Changing an antibody Fv against the KorC repressor

The target is the bacterial transcriptional repressor KorC, and the binder is an antibody Fv with a heavy and a light chain. All structures and binding effects described here are computed, not measured.

Target: MIRPETLRPFAEDWQAPTVDEIKEVLELIRQRKGLSKPLSGVDVADLVGLPGERGSGKGTRTFRRWVSKTNPSPIAYGAWSILAHLAGFGAIWDADRD

Starting design: VH: QVQLQQSDAELVKPGASVKISCKASGYTLKNFAAHWVKQKPEQGLEWIGYIDPFYGTIKYNEKFKGKATLTADKSSSTAYMQLNSLTSEDSAVYFCKMGYFFYWGQGTTLTVSS VL: DIVMTQSQKFMSTSLGNRVSVTCKASQNVDGGVAWFQQKPGQSPKTLIYSATTRASGVPDRFTGSGSGTDFTLTINNVQSEDLAEYFCQQDYSQTPTFGGGTKLEIK

The predicted pose of the binder on its target:
């Protein structure tokens, strides 16, 4: 279950998602797109606009740090907001989206 | 918390139609995809189909084409499933779920009895 | 359609034991398997998705394993609240299908 505090505007006491919450949002996106396979790090980087993804590996490394089992880096709000929107939670940056 | 509230149990006669609703509340999906599942004790669980108002897609399990019609109202965050030409084989508990498998409604029991 | 087979309809165990619920797909589904728990009179609850990933809030005594055609849900240290029916589901194909279920009794 995705906590409500991950689904609000950044300035409204936004809490970064856990690794589990990121994985759940990625699974929701996979299902909505009708994909048979999990999203790859390249797929995620393409969705959220990480620079130099093709051929460089930087975006894939960034994604791996967001979902690292031992020492995860917090996902940036902008990237998370894109993923949450694609998963169906709407424009979480918009306080008036209700 | 996201909660899915389904419409009340229905007792109907063969040949009738019924429309089951599923309303999302709380921190709801703005452009939710809603899935529908049928459960019978002897036949287990069957996926009926989904409606995704964000992508504008509706998809049915081939077994339920002509039986079920899926619609949604984005403004009220409500999904609907209409079941037509009811027979005793349609007696079951029907679940809606949004976010595919993370948010389940409480189920709606349909009894088709002569 | 891809047939999901749970060969054990019923299983019985004691508190604290370890049990394994199995599920076999009629063809390769990679890791596209989920496990659900349904307690009597309740709606299903997701335990595992993508074959091995535990859903948020699910105790870590529940684990999923397998890929391809053979899948297992393992419950360690069984608790009284684990009395339920357990279903596997594939969503690898365009028509998701469910296993027939396994009812777990606790002595």
């Amino acid at each position: 279950m995705i906590r409500p505090e991950t689904l609000r505007p950044f300035a409204e006491d936004w809490q970064a998602p856990t690794v589990d919450e990121i994985k759940e949002v990625l699974e929701l996106i996979r299902q909505r797109k009708g994909l048979s396979k999990p999203l790859s790090g390249v797929d995620v980087a393409d969705l959220v606009g990480l620079p130099g993804e093709r051929g460089s590996g930087k975006g894939t490394r960034t994604f791996r740090r967001w979902v690292s089992k031992t020492n995860p880096s917090p996902i940036a709000y902008g990237a998370w907001s894109i993923l949450a929107h694609l998963a169906g939670f709407g424009a979480i940056w918009d306080a008036d989206r209700d | 918390q996201v909660q899915l509230q389904q419409s009340d149990a229905e007792l109907v006669k063969p040949g009738a139609s019924v429309k089951i609703s599923c309303k999302a509340s709380g921190y709801t999906l703005k452009n939710f995809a809603a899935h529908w599942v049928k459960q019978k004790p002897e036949q287990g669980l069957e996926w009926i189909g989904y409606i995704d108002p964000f992508y504008g897609t509706i998809k049915y399990n081939e077994k339920f084409k002509g039986k079920a019609t899926l619609t949604a109202d984005k403004s009220s965050s409500t999904a609907y499933m209409q079941l037509n030409s009811l027979t005793s084989e349609d007696s079951a508990v029907y679940f809606c779920k949004m976010g595919y498998f993370f948010y389940w409604g409480q189920g709606t029991t349909l009894t088709v009895s002569s | 359609d891809i047939v999901m087979t749970q060969s054990q309809k019923f299983m019985s165990t004691s508190l604290g034991n370890r049990v394994s619920v199995t599920c076999k797909a009629s063809q390769n589904v990679d890791g596209g398997v989920a496990w659900f728990q349904q307690k009597p009179g309740q709606s299903p609850k997701t335990l595992i998705y993508s074959a091995t990933t535990r859903a948020s809030g699910v105790p870590d005594r529940f684990t999923g394993s397998g890929s391809g055609t053979d899948f297992t849900l393992t419950i360690n240290n069984v608790q009284s609240e684990d009395l339920a029916e357990y279903f596997c589901q594939q969503d690898y194909s365009q028509t998701p299908t469910f296993g027939g279920g396994t009812k777990l009794e606790i002595k």

Numbering runs sequentially along each chain. The starting design sits along the target helix bearing Glu24, Glu27, Leu28, Arg30, Gln31 and Arg32. Heavy CDR-H2 surrounds target Arg32, which forms a salt bridge with heavy Asp52, while the aromatic residues of CDR-H3 cover the helix and target Phe89. The light chain reaches target Glu24, Arg30 and Ser36. Each mutant is compared with the template, the best design so far, which changes only when a mutant improves on it.

1. Heavy Leu29 to Phe, with heavy Gly99 to Met, is predicted to be neutral. Leu29 rests on target Gly88, whereas Phe finds no steady partner. Gly99 only grazes target Leu28 and Gln31, whereas Met reaches Phe89. The pose shifts, and gain and loss may cancel.

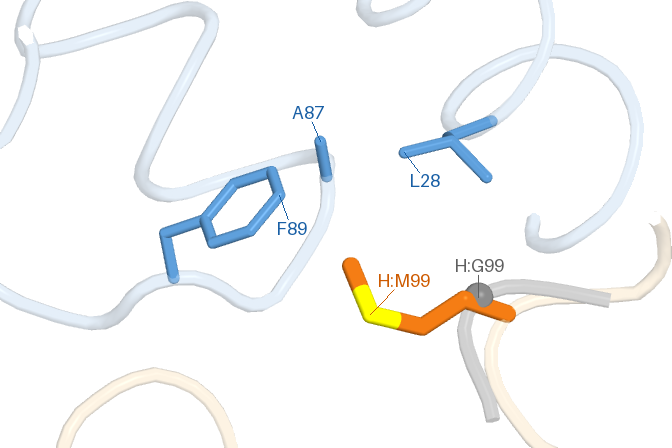
Heavy Gly99 to Met near target Leu28, Ala87 and Phe89, with the old side chain gray, the new one orange and target residues blue. These views use one predicted model apiece and draw its polar contacts as dashes; the discussion ignores those that don't recur across predictions.

2. Heavy Tyr55 to Trp and light Asp91 to Leu give a poorer predicted binder. In the template, Tyr55 lies against target Arg32, and Asp91 forms a salt bridge with Arg30 and a hydrogen bond with Gln31. Leucine can make neither bond, but the mutant has no reliable pose, and either replacement could be responsible.

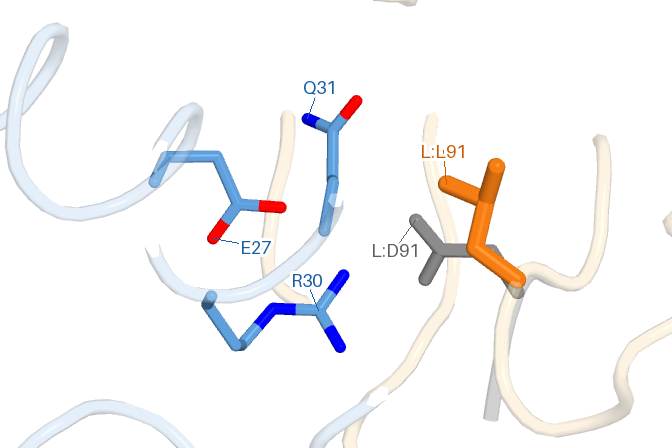
Light Asp91 to Leu near target Glu27, Arg30 and Gln31.

3. Heavy Tyr55 to Phe, on its own, is predicted to be deleterious. Only a hydroxyl is removed, yet the model no longer places the antibody with confidence. Tyrosine's packing on target Arg32 does not explain this, since phenylalanine keeps the ring.

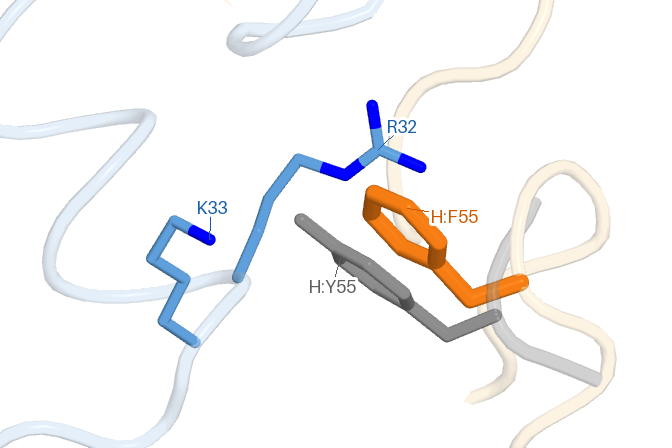
Heavy Tyr55 to Phe, laid onto the template's pose, near target Arg32 and Lys33.

4. With heavy Phe54 to Leu and light Tyr92 to Asn, the modelled interaction gets weaker. Phe54 sits against target Arg32 and His85, and Tyr92 against Ser36. Both rings give way to smaller side chains that may cover less surface, though an uncertain pose leaves the cause open.

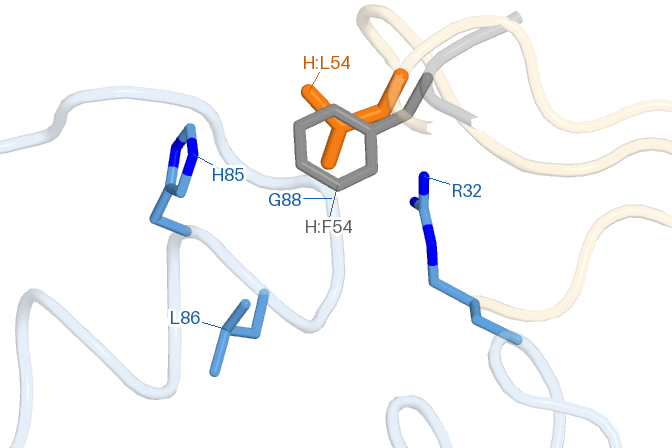
Heavy Phe54 to Leu near target Arg32, His85, Leu86 and Gly88.

5. Heavy Phe32 to Tyr plus light Tyr49 to Trp is predicted to be deleterious. Phe32 only brushes target Arg32 and Gly88, while Tyr49, a framework residue, lies on Glu24 and Glu27 and hydrogen-bonds to the Glu24 backbone. Added bulk might crowd either site, but no dependable pose emerges to show it.

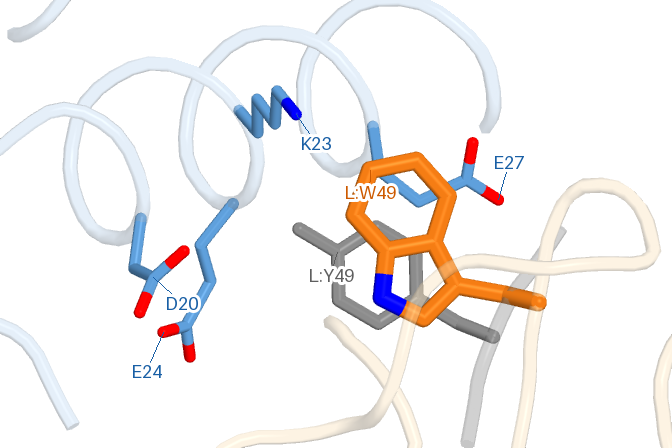
Light Tyr49 to Trp near target Asp20, Lys23, Glu24 and Glu27.

6. Heavy Tyr103 to Leu and light Asp91 to Gln leave the modelled interaction about the same. Position 103 trades target Phe89 for Met1. Gln91 gives up the salt bridge to target Arg30 but bonds to that residue through its own backbone, and no longer holds a negative charge near Glu27. The salt bridge therefore seems dispensable in this combination.

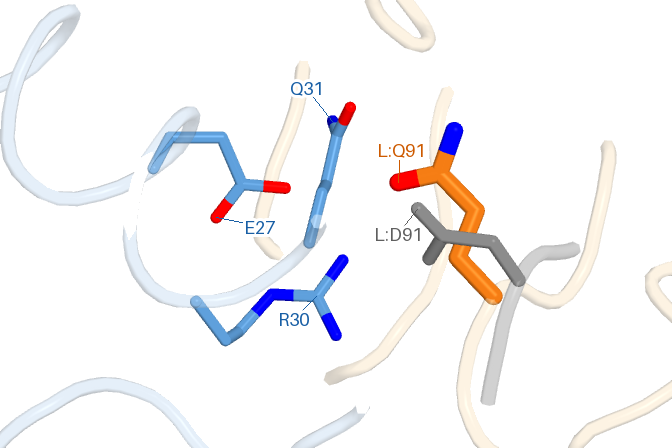
Light Asp91 to Gln near target Glu27, Arg30 and Gln31.

7. Light Gly32 to Pro makes a better predicted binder. Glycine has no lasting contact, whereas the proline ring settles against target Ser36 and may also stiffen CDR-L1. Elsewhere, heavy Tyr27 gains a hydrogen bond to the backbone of target Ile2, and heavy Phe101 meets Glu24. This mutant becomes the template.

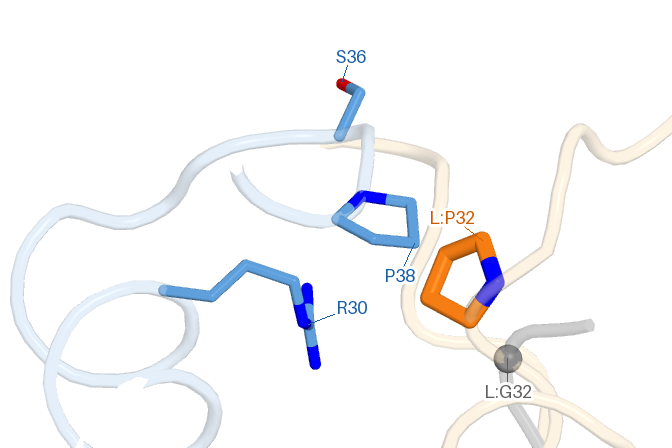
Light Gly32 to Pro near target Arg30, Ser36 and Pro38.

8. Heavy Tyr50 to Trp, with light Ala55 to Leu, is predicted to be beneficial. The old residues scarcely reach the target, but Trp50 packs against target Arg32 and Leu55 against Glu24. Long charged side chains offer nonpolar stems, and the larger residues probably fill space beside them. Their separate shares are unknown, and both enter the template.

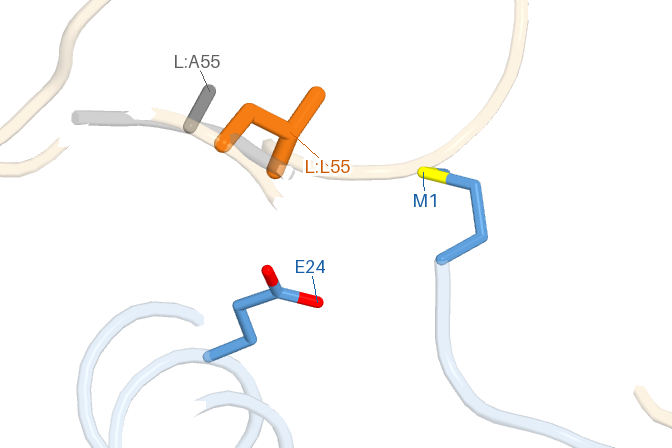
Light Ala55 to Leu near target Met1 and Glu24.

9. For light Tyr92 to Gln, the predicted effect is neutral. Tyrosine packs against target Ser36 and bonds to it through the light-chain backbone, while glutamine only skims it. Light Asp91 also loses its backbone bond to target Arg30. These edge contacts apparently contribute little in this template.

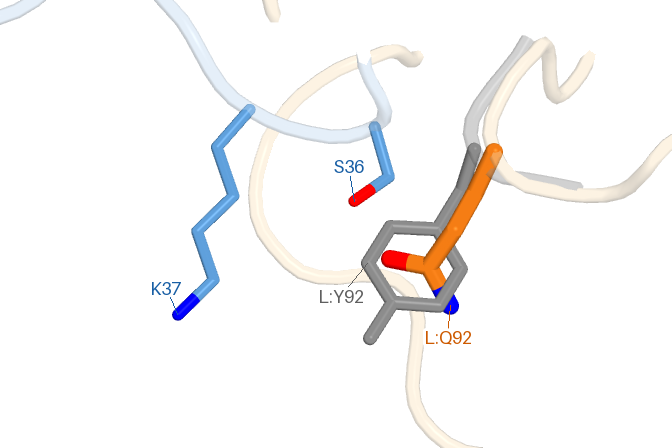
Light Tyr92 to Gln near target Ser36 and Lys37.

10. Heavy Tyr55 to Leu and heavy Tyr100 to Asn yield an equally good predicted binder. Leu55 largely withdraws from target Arg32, and heavy Phe54 leaves His85. Asn100 stays against target Gln31, with a side-chain hydrogen bond replacing the backbone one. Tyrosine is thus not essential at either position in this pairing, despite the earlier result with Phe55.

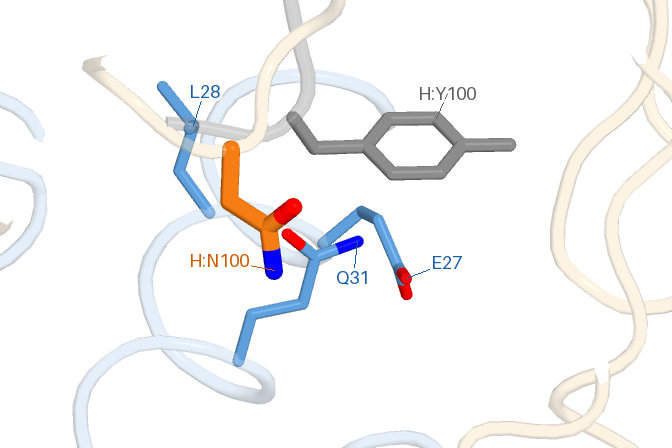
Heavy Tyr100 to Asn near target Glu27, Leu28 and Gln31.

11. After heavy Gly99 to Leu and heavy Tyr100 to Pro, the modelled interaction gets stronger. Leu99 packs on target Leu28 and Arg32, where glycine offered almost nothing. Position 100 turns from target Gln31 to Leu28, Gly88 and Phe89, and heavy Phe101 joins it on Phe89. Covering this hydrophobic patch is a plausible cause, along with new hydrogen bonds from the heavy Phe32 backbone to target Arg32 and from heavy Tyr55 to the target Leu86 backbone. The template takes both replacements.

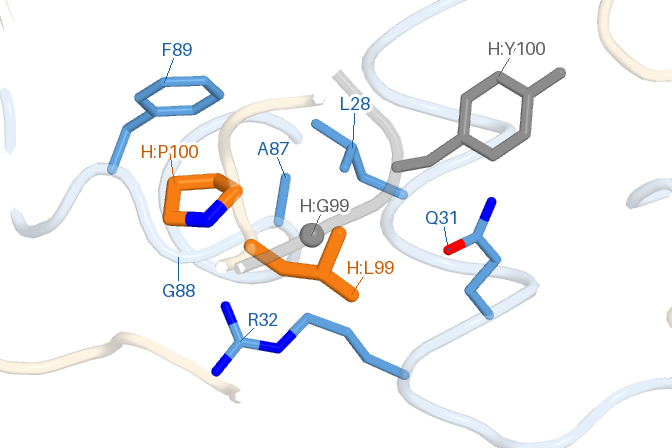
Heavy Gly99 to Leu and Tyr100 to Pro, with the old binder laid onto the new pose, near target Leu28, Gln31, Arg32, Gly88 and Phe89.

12. Heavy Phe32 to Leu plus light Tyr49 to Asn is predicted to be neutral. Leu32 loses the backbone bond to target Arg32. Asn49 still touches target Glu27 but drops the bond to the Glu24 backbone. Both sites seem to tolerate these smaller side chains.

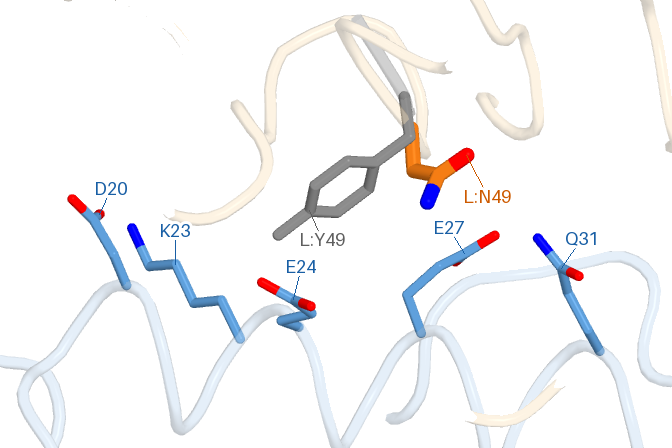
Light Tyr49 to Asn near target Lys23, Glu24 and Glu27.

13. Heavy Tyr103 to Val and light Gly31 to Thr produce a better predicted binder. Valine gives up tyrosine's contact with target Met1, and threonine, replacing a glycine with no steady partner, just reaches Pro38. Neighbouring light Pro32 gains packing on target Arg30, perhaps through a change in loop shape, but the contacts offer no clear explanation. Both replacements are carried forward.

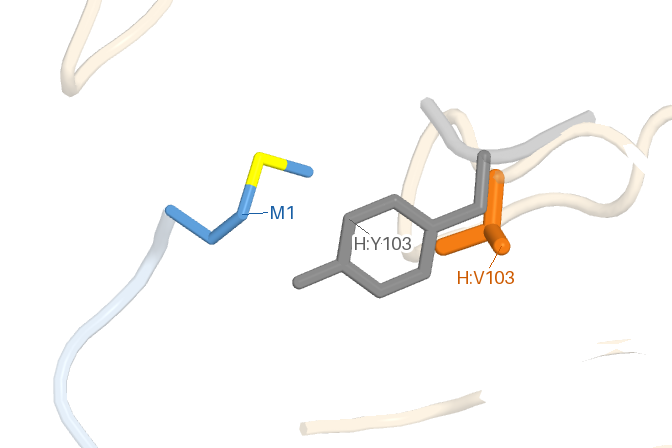
Heavy Tyr103 to Val near target Met1.

14. Heavy Tyr55 to Arg, with light Ser56 to Thr, is predicted to be deleterious. Tyr55 lies against target Arg32 and Lys33 and bonds to the Leu86 backbone. Arginine loses that bond and brings positive charge beside both basic residues, while heavy Phe54 comes away from target His85 and Leu86. Thr56 keeps target Met1 and adds a hydrogen bond to Glu24, so repulsion at heavy position 55 is the likelier cause.

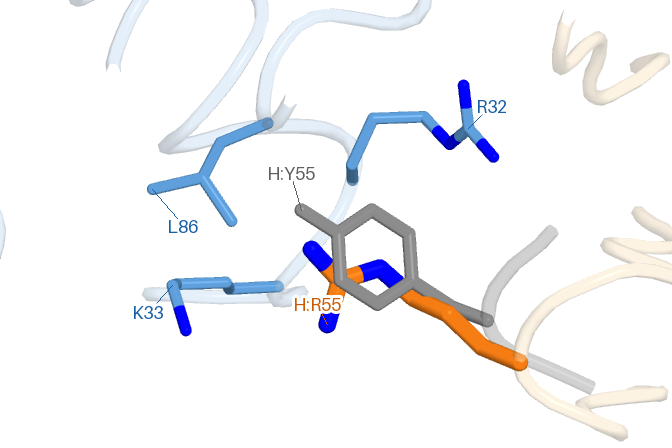
Heavy Tyr55 to Arg near target Arg32, Lys33 and Leu86.

15. With heavy Asp52 to Thr and light Tyr92 to His, the modelled interaction gets much weaker. Threonine cannot keep the salt bridge to target Arg32, and heavy Phe32 and Leu99 lose that arginine too. His92 stays on target Ser36 but leaves Lys37. Since glutamine is tolerated at light position 92, the broken salt bridge is the main suspect, though it is not tested alone.

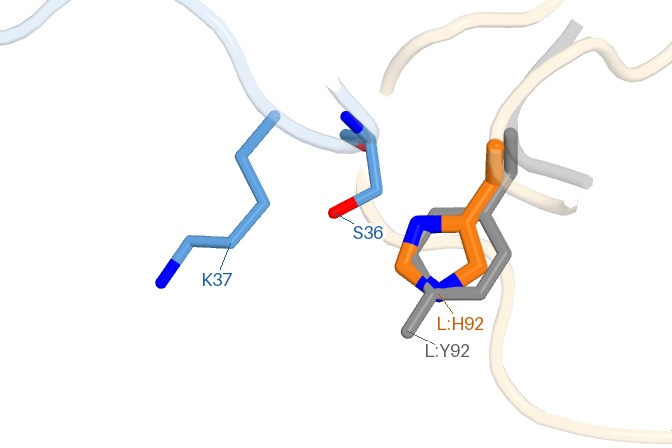
Light Tyr92 to His near target Ser36 and Lys37.

16. Heavy Lys30 to Arg is predicted to be neutral. Both side chains are positive and make only glancing contact with target Asp98, so little changes.

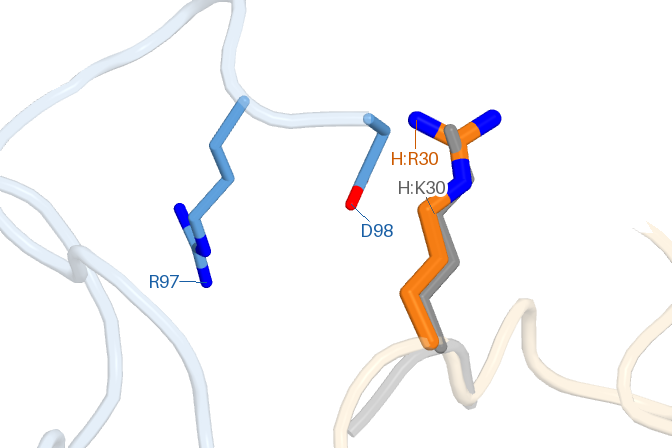
Heavy Lys30 to Arg near target Arg97 and Asp98.

The best design is mutant 13, a far better predicted binder than the start, with a confidently modelled interface. It carries heavy Trp50, Leu99, Pro100 and Val103, and light Thr31, Pro32 and Leu55.

Final design: VH: QVQLQQSDAELVKPGASVKISCKASGYTLKNFAAHWVKQKPEQGLEWIGWIDPFYGTIKYNEKFKGKATLTADKSSSTAYMQLNSLTSEDSAVYFCKMLPFFVWGQGTTLTVSS VL: DIVMTQSQKFMSTSLGNRVSVTCKASQNVDTPVAWFQQKPGQSPKTLIYSATTRLSGVPDRFTGSGSGTDFTLTINNVQSEDLAEYFCQQDYSQTPTFGGGTKLEIK

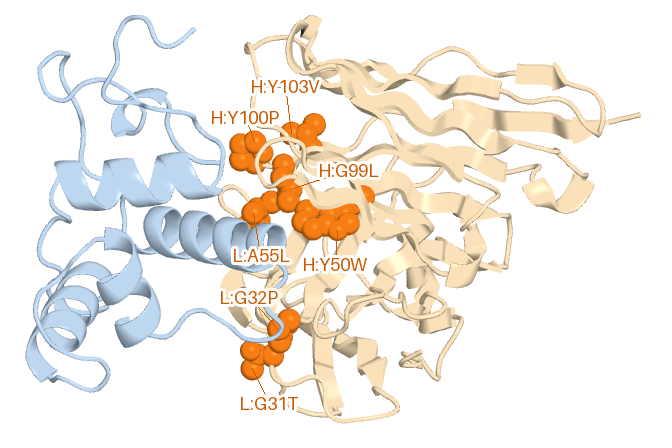
The whole final complex, with the target pale blue, the binder pale orange and side chains that differ from the start as orange spheres.

The predictions favor a binder that encloses target Arg32, with an acid at heavy position 52 and aromatic residues at heavy 50, 54 and 55. They favor nonpolar side chains at heavy 99 to 102, covering target Leu28 and Phe89, with Leu99 and Pro100 succeeding as a pair. On the light chain, Pro32 near target Arg30 and Ser36 is the only gain traced to a single replacement, and Leu55 beside target Glu24 is favored together with heavy Trp50. Heavy positions 30 and 103 and light position 92 appear to allow some variety.

The predictions argue against Phe at heavy position 55 in the starting design. Less certainly, because the evidence comes from paired replacements, they argue against positive charge next to target Arg32 and Lys33, extra bulk at heavy 32 or light 49, and above all the removal of heavy Asp52.